Student: What is the target, and where on it is the site?

Tutor: It is ParE, a plasmid stabilization system protein from Flavobacterium. The site combines a short strand with helices bearing both hydrophobic and charged side chains.

Student: The target sequence is: MKEFKLIISRKAENQIEEVFLNYNLISDKVADNFLIQLYNCFNSINKNPTIFQVFKTHFRQVPIKKYPYLVIYSIENKNTIIILSVFHTSRDPSKKLR

The starting binder, a 124-residue nanobody, is: QVKLEESGGGLVQAGGSLRLSCAASERFFRYNDIAWFRQAPGAEREFVAVIEWSEGRTYYADSVKGRFTISRDNAKVTVYLQMNNLKREDTAVYFCAVLRIGGGIGDESDYRYWGQGTQVTVSS

The predicted pose of the binder on its target:
């Protein structure tokens, strides 16, 4: 069994921080739980990276439990997972990778 | 803008103890692994210790194992380094740093934010 190397892009990292700060204006607890669910999502991806819905051939998406966000990722070089974006489900789908 | 502030450095005799603190200004950093590095005069900066945010696991450089203890207070978003049985070779500027989400603990380039450092001087 090979453990995947998980890399979070700078874009995704900035999106995560922005989402946390926005929820933190509403409630510390809501913001905290967003990160907990996000990390649970990353763990699920790392454990079974090929089981989640394919998007545009090479990209995959996973909903964050109880939040209106998707994690967009790709599998590179058969052993690397790149988290590309954390995307709000109400936004224009064409912006998932932008 | 200062995001990490170290304190607790100073002059101490060999065999003594110091406790360093690293206070984070942003609550978001509660959800990041936070490490201490140190840099002696004329040397490259080296890893000292890191504490994971989620399960509190700790990792230490071999040179400090058994003497240094890293801990954190998540309510204050503060990380501590308890340094016991200090030796002359521990003399350095000590920096705290925030590991980016998904970064490698031992990879200095994966640390997103750094404090300005606090001087620790161990006299014999």

How are variants judged?

Tutor: Every structure and effect here comes from computed predictions, not measurements. Each variant mutates the baseline, the best binder so far, and is compared with it. Numbering runs sequentially along each chain, without an antibody scheme.

Student: Does the R112E variant bind more tightly or more loosely than the start?

Tutor: More loosely, by prediction. This reverses a charge in the binder's CDR3 loop. Neither version is placed reliably on the target, so no contacts explain the result.

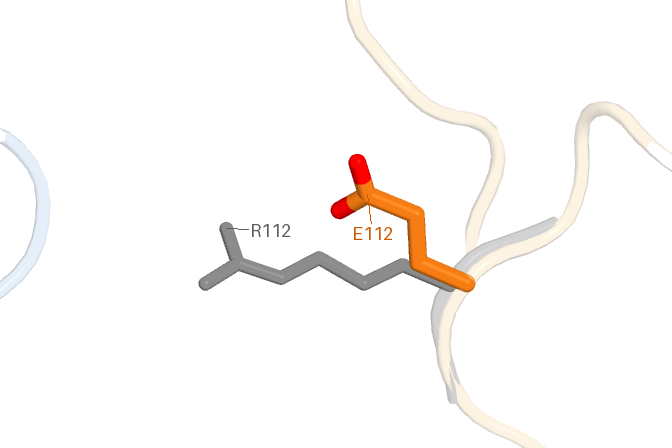
R112E is shown with the old side chain gray and the new orange; target residues, elsewhere blue, are too distant to draw. Only one of the repeated predictions is pictured each time, with dashes for its possible hydrogen bonds; only those that persist from model to model count as bonds in the text.

Student: Does Y31F+I101N weaken or strengthen the grip?

Tutor: It is predicted to weaken it. CDR1 loses a hydroxyl, and CDR3 trades a hydrophobic side chain for an amide. The pose stays uncertain, and the two effects cannot be separated.

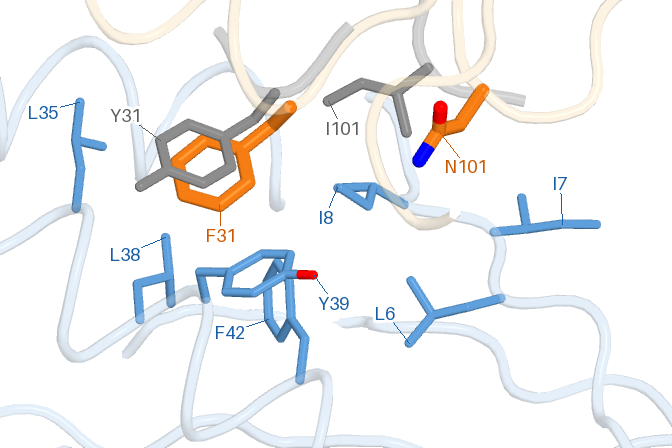
Y31F+I101N is shown with target L6, I7, I8, L35, L38, Y39 and F42.

Student: Any binding penalty from F28I+Y31P?

Tutor: Yes, a predicted penalty. CDR1 loses two aromatic rings, and proline restricts its backbone. Either might matter, but there is no dependable pose to consult.

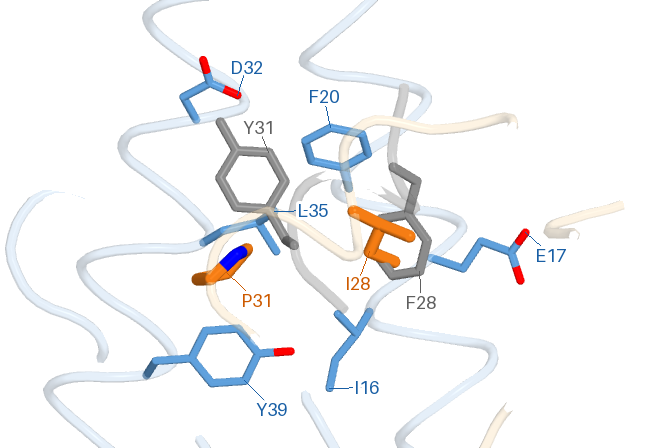
F28I+Y31P is shown with target I16, E17, F20, D32, L35 and Y39.

Student: With R112H, would the binder hold on more firmly?

Tutor: No, less firmly in the model. Histidine is shorter than arginine and mostly neutral, though with the placement unresolved, the cause is unknown.

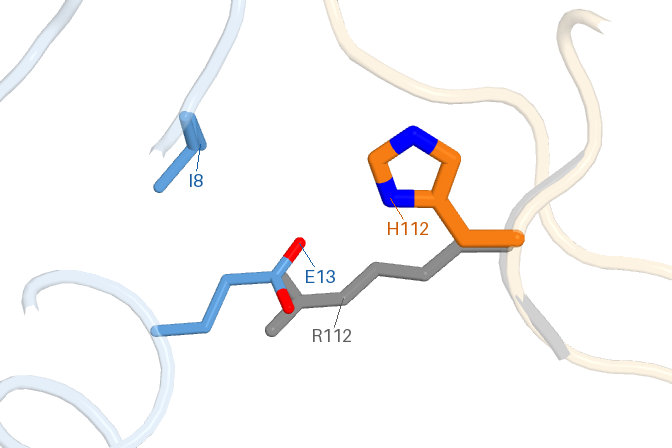
R112H is shown with target I8 and E13.

Student: Is F28Y+Y31R a gain, a loss or neutral for binding?

Tutor: A computed loss. CDR1 gains a hydroxyl and swaps a ring for a positive charge, without settling on the target.

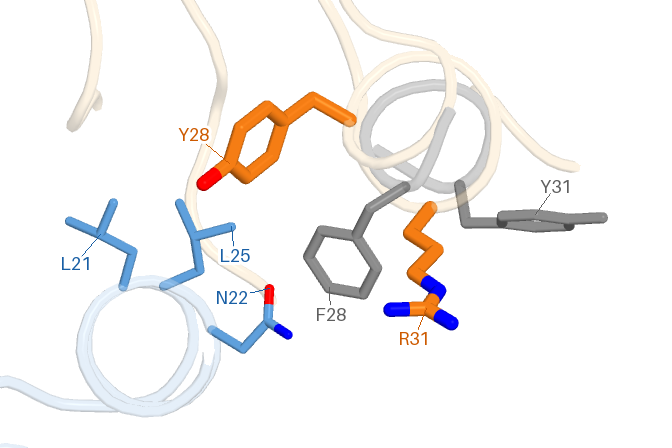
F28Y+Y31R is shown with target L21, N22 and L25.

Student: Is binding tighter or looser with F28W+Y31K?

Tutor: Looser, as modelled. The same positions take a larger ring and another positive side chain, again with no trustworthy contacts.

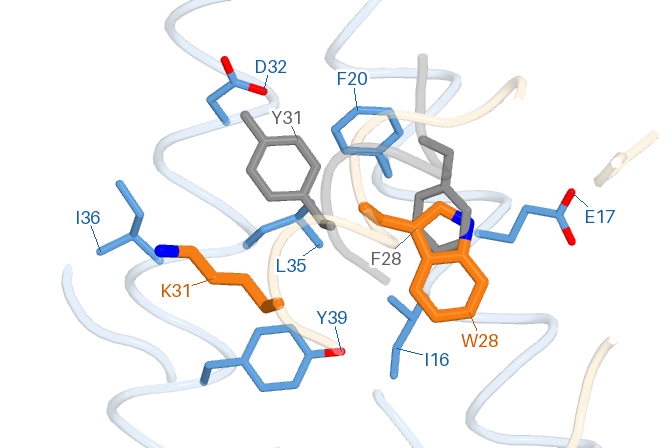
F28W+Y31K is shown with target I16, E17, F20, D32, L35, I36 and Y39.

Student: What does S109G+R112E do to the grip?

Tutor: Weakens it, the prediction says. Adding a flexible glycine to CDR3 does not rescue the charge reversal or define a pose.

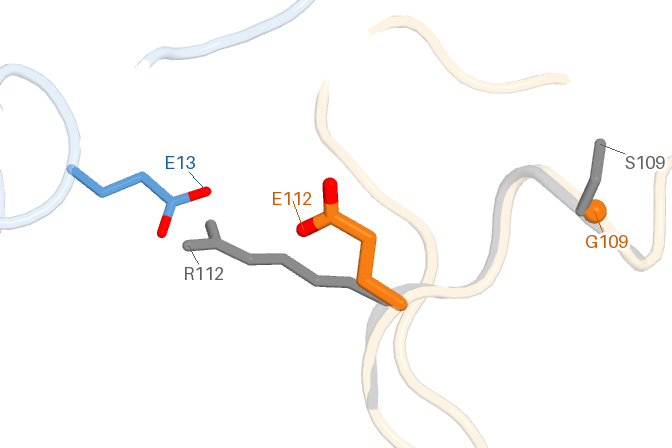
S109G+R112E is shown with target E13.

Student: Does Y31M+R112D cost any binding?

Tutor: Yes, a cost is expected, and the pose remains unclear. Every replacement of binder R112 has fared worse, which hints that arginine is useful there, although Y31M could contribute here.

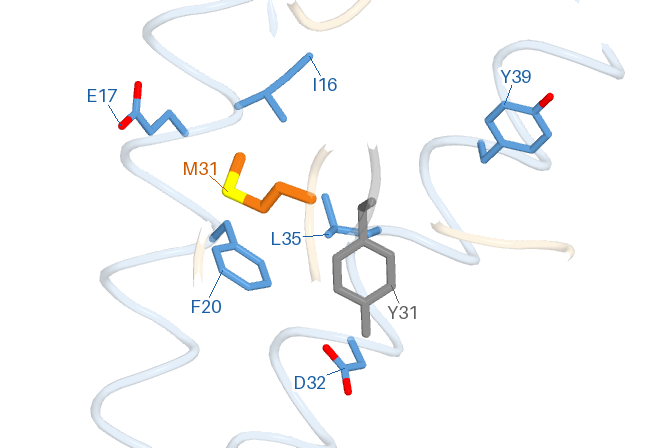
Y31M is shown with target I16, E17, F20, D32, L35 and Y39.

Student: Would Y31R alone give a firmer hold?

Tutor: No, a weaker predicted hold. Contacts remain unreliable, but this isolates binder position 31, where tyrosine outperforms arginine. The start is still the baseline.

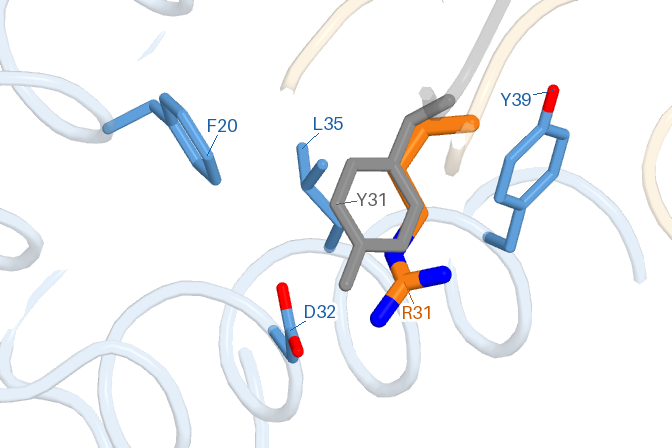
Y31R is shown with target F20, D32, L35 and Y39.

Student: How would you label R30Q+G102S: gain, loss or neutral?

Tutor: A large predicted gain, and the binder now has a well-defined pose. In CDR3, S102 rests against target I7 and hydrogen-bonds to the backbone of target I8. In CDR1, Q30 makes no consistent target contact.

A small hydroxyl plausibly suits the strand's exposed backbone, but removing the arginine could also help, so the credit belongs to the pair. Both mutations enter the baseline.

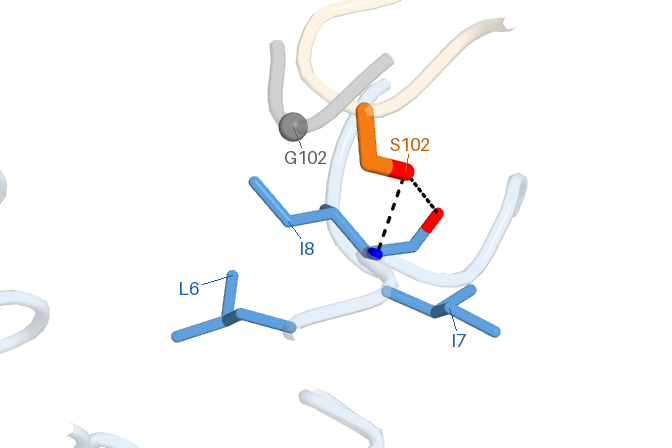
G102S is shown with target L6, I7 and I8.

Student: Does I101L bind more tightly or more loosely than that baseline?

Tutor: More tightly, by prediction. In CDR3, I101 lies against target I8 and E13, and its backbone hydrogen-bonds to that glutamate. Leucine keeps all this and also reaches target I16. Branching farther from the backbone may fit the hydrophobic surface between strand and helix better. I101L is carried forward.

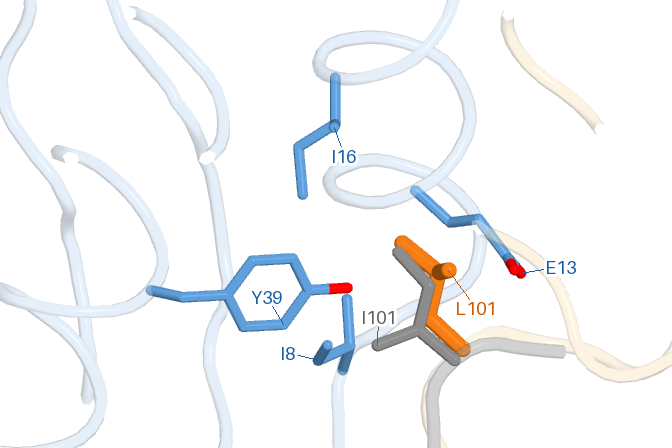
I101L is shown with target I8, E13, I16 and Y39.

Student: Does R27Y strengthen or weaken the grip?

Tutor: It weakens the modelled grip. In CDR1, R27 forms salt bridges with target D28 and D32, and hydrogen-bonds to target N24 and the D28 backbone. With tyrosine the binder sits differently, the ring meeting target I36, Y39 and N40 and hydrogen-bonding to the last. The acidic patch probably needs a positive partner, so R27 stays.

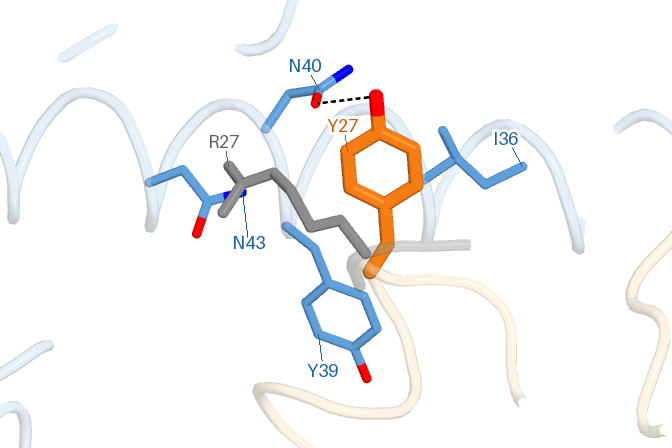
R27Y is shown with target I36, Y39, N40 and N43.

Student: Any penalty from R100Y+S102I?

Tutor: Yes, a large predicted one. In CDR3, R100 has a salt bridge to target E13 and, like binder S102, a hydrogen bond to the target I8 backbone. These bonds vanish and the pose shifts. Binder Y100 touches target I8 and E13 and hydrogen-bonds to E17, while binder I102 meets target L6 and F42.

Binder D110, R112 and Y113 pick up polar contacts, but CDR1 residues E26, R27 and Y31 lose contacts with target L21, the D28 backbone and F20, respectively. The original bonds to the strand may keep both loops aligned, though neither mutation can be blamed alone.

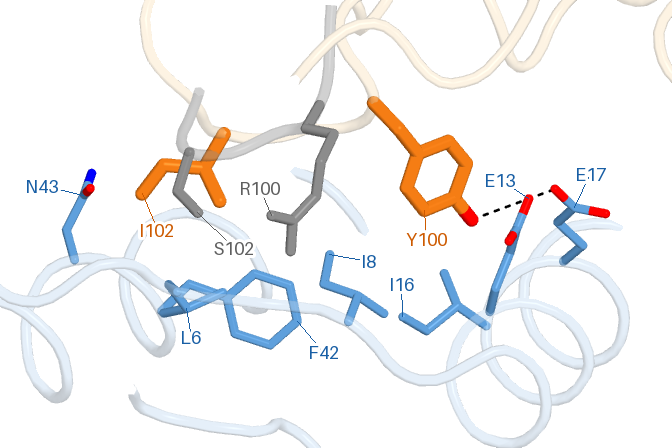
R100Y+S102I is shown with target L6, I8, E13, I16, E17, F42 and N43.

Student: Would the binder hold more firmly with S102D?

Tutor: No, far less firmly in the model. Aspartate still touches target I8 but loses the backbone hydrogen bond and the contact with target I7. Binder R100 also stops packing against target E13. Serine can donate a hydrogen bond and a carboxylate cannot, and a charge is probably costly beside these isoleucines.

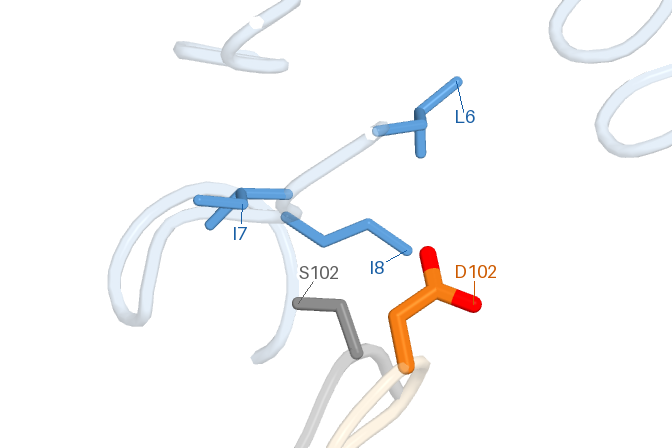
S102D is shown with target L6, I7 and I8.

Student: Gain, loss or neutral for R100G+S109V?

Tutor: A computed loss. Glycine only grazes target E13, giving up arginine's salt bridge there and its bond to the strand. Binder S109 has a backbone hydrogen bond to target R10, which valine merely brushes. Binder R112 also ends up near target R10, positive against positive. Any of these could contribute.

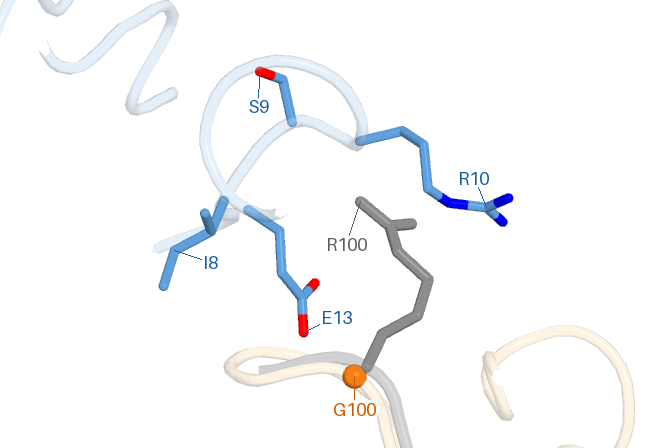
R100G is shown with target I8, S9, R10 and E13.

Student: Is the S109E variant tighter or looser?

Tutor: Neither; it is predicted to bind about as well, and the baseline stands. Glutamate loses the hydrogen bond to target R10 and hardly reaches it, despite their opposite charges. That bond therefore seems dispensable, which suggests, without proving, that R100G mattered more in the previous variant.

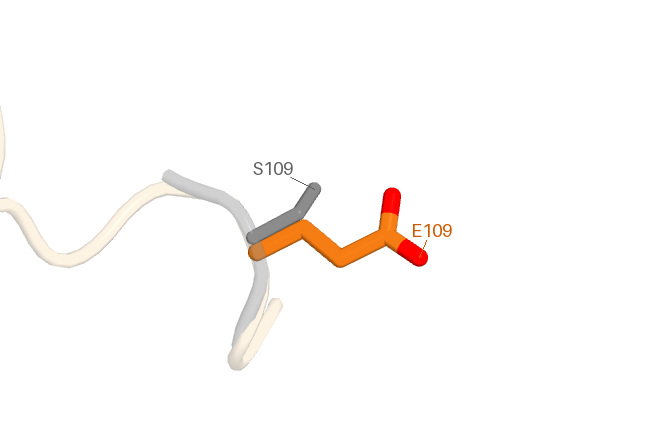
S109E is shown with no target residue near enough to draw.

Student: Does F28Y+G104D weaken or strengthen the grip?

Tutor: It strengthens the predicted grip, and both mutations are kept. In CDR1, F28 lies against target I16, E17, F20 and L35, and tyrosine retains all but I16. Position 104, in CDR3, has no consistent target contact before or after.

Binder D110 gains a salt bridge to target R10, while binder R100 loses its packing and salt bridge with target E13, and binder L101 loses target I16. This mixed exchange does not clearly explain the gain, and neither mutation is isolated.

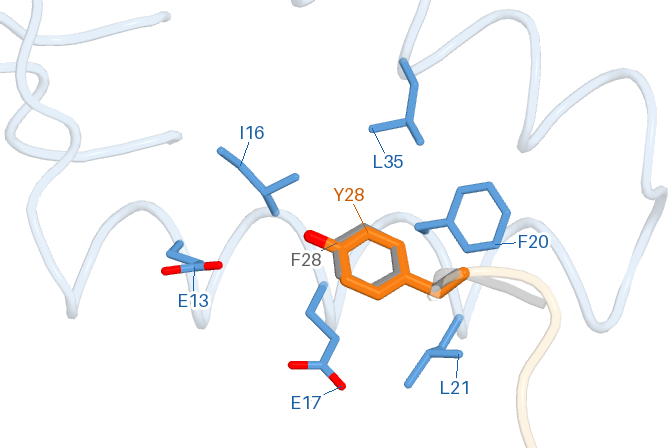
F28Y is shown with target E13, I16, E17, F20, L21 and L35.

Student: Which design is best overall?

Tutor: The one carrying F28Y+R30Q+I101L+G102S+G104D, which has a confidently modelled interface and is predicted to bind far better than the start. Its sequence is: QVKLEESGGGLVQAGGSLRLSCAASERYFQYNDIAWFRQAPGAEREFVAVIEWSEGRTYYADSVKGRFTISRDNAKVTVYLQMNNLKREDTAVYFCAVLRLSGDIGDESDYRYWGQGTQVTVSS

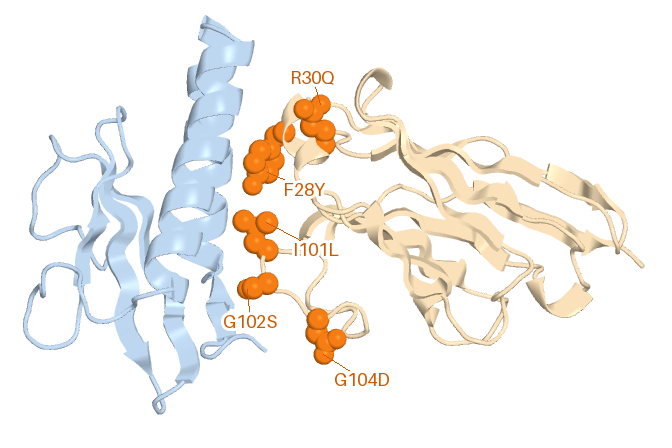
The whole final complex is shown with the target pale blue, the binder pale orange and side chains that differ from the start as orange spheres.

Student: What does this target want from a binder?

Tutor: At the strand, the predictions favor hydrogen bonds to the target I8 backbone from binder R100 and a small, neutral S102, with leucine between them against target I8 and E13.

On the helices they favor complementary charges: binder R27 with target D28 and D32, binder R112 with target E13 and E17, and binder D110 with target R10. Aromatic rings cover the hydrophobic face, with binder Y28 and Y31 on target F20 and L35, and W53 of CDR2 on target Y39. Binder Y31 and Y113 add hydrogen bonds to target D32 and E17, respectively.

In the binder, the predictions argue against aspartate at 102 and tyrosine at 27. They also discourage replacing R100, though that evidence comes only from paired mutations, and replacing Y31 or R112, though those variants lack a reliable pose.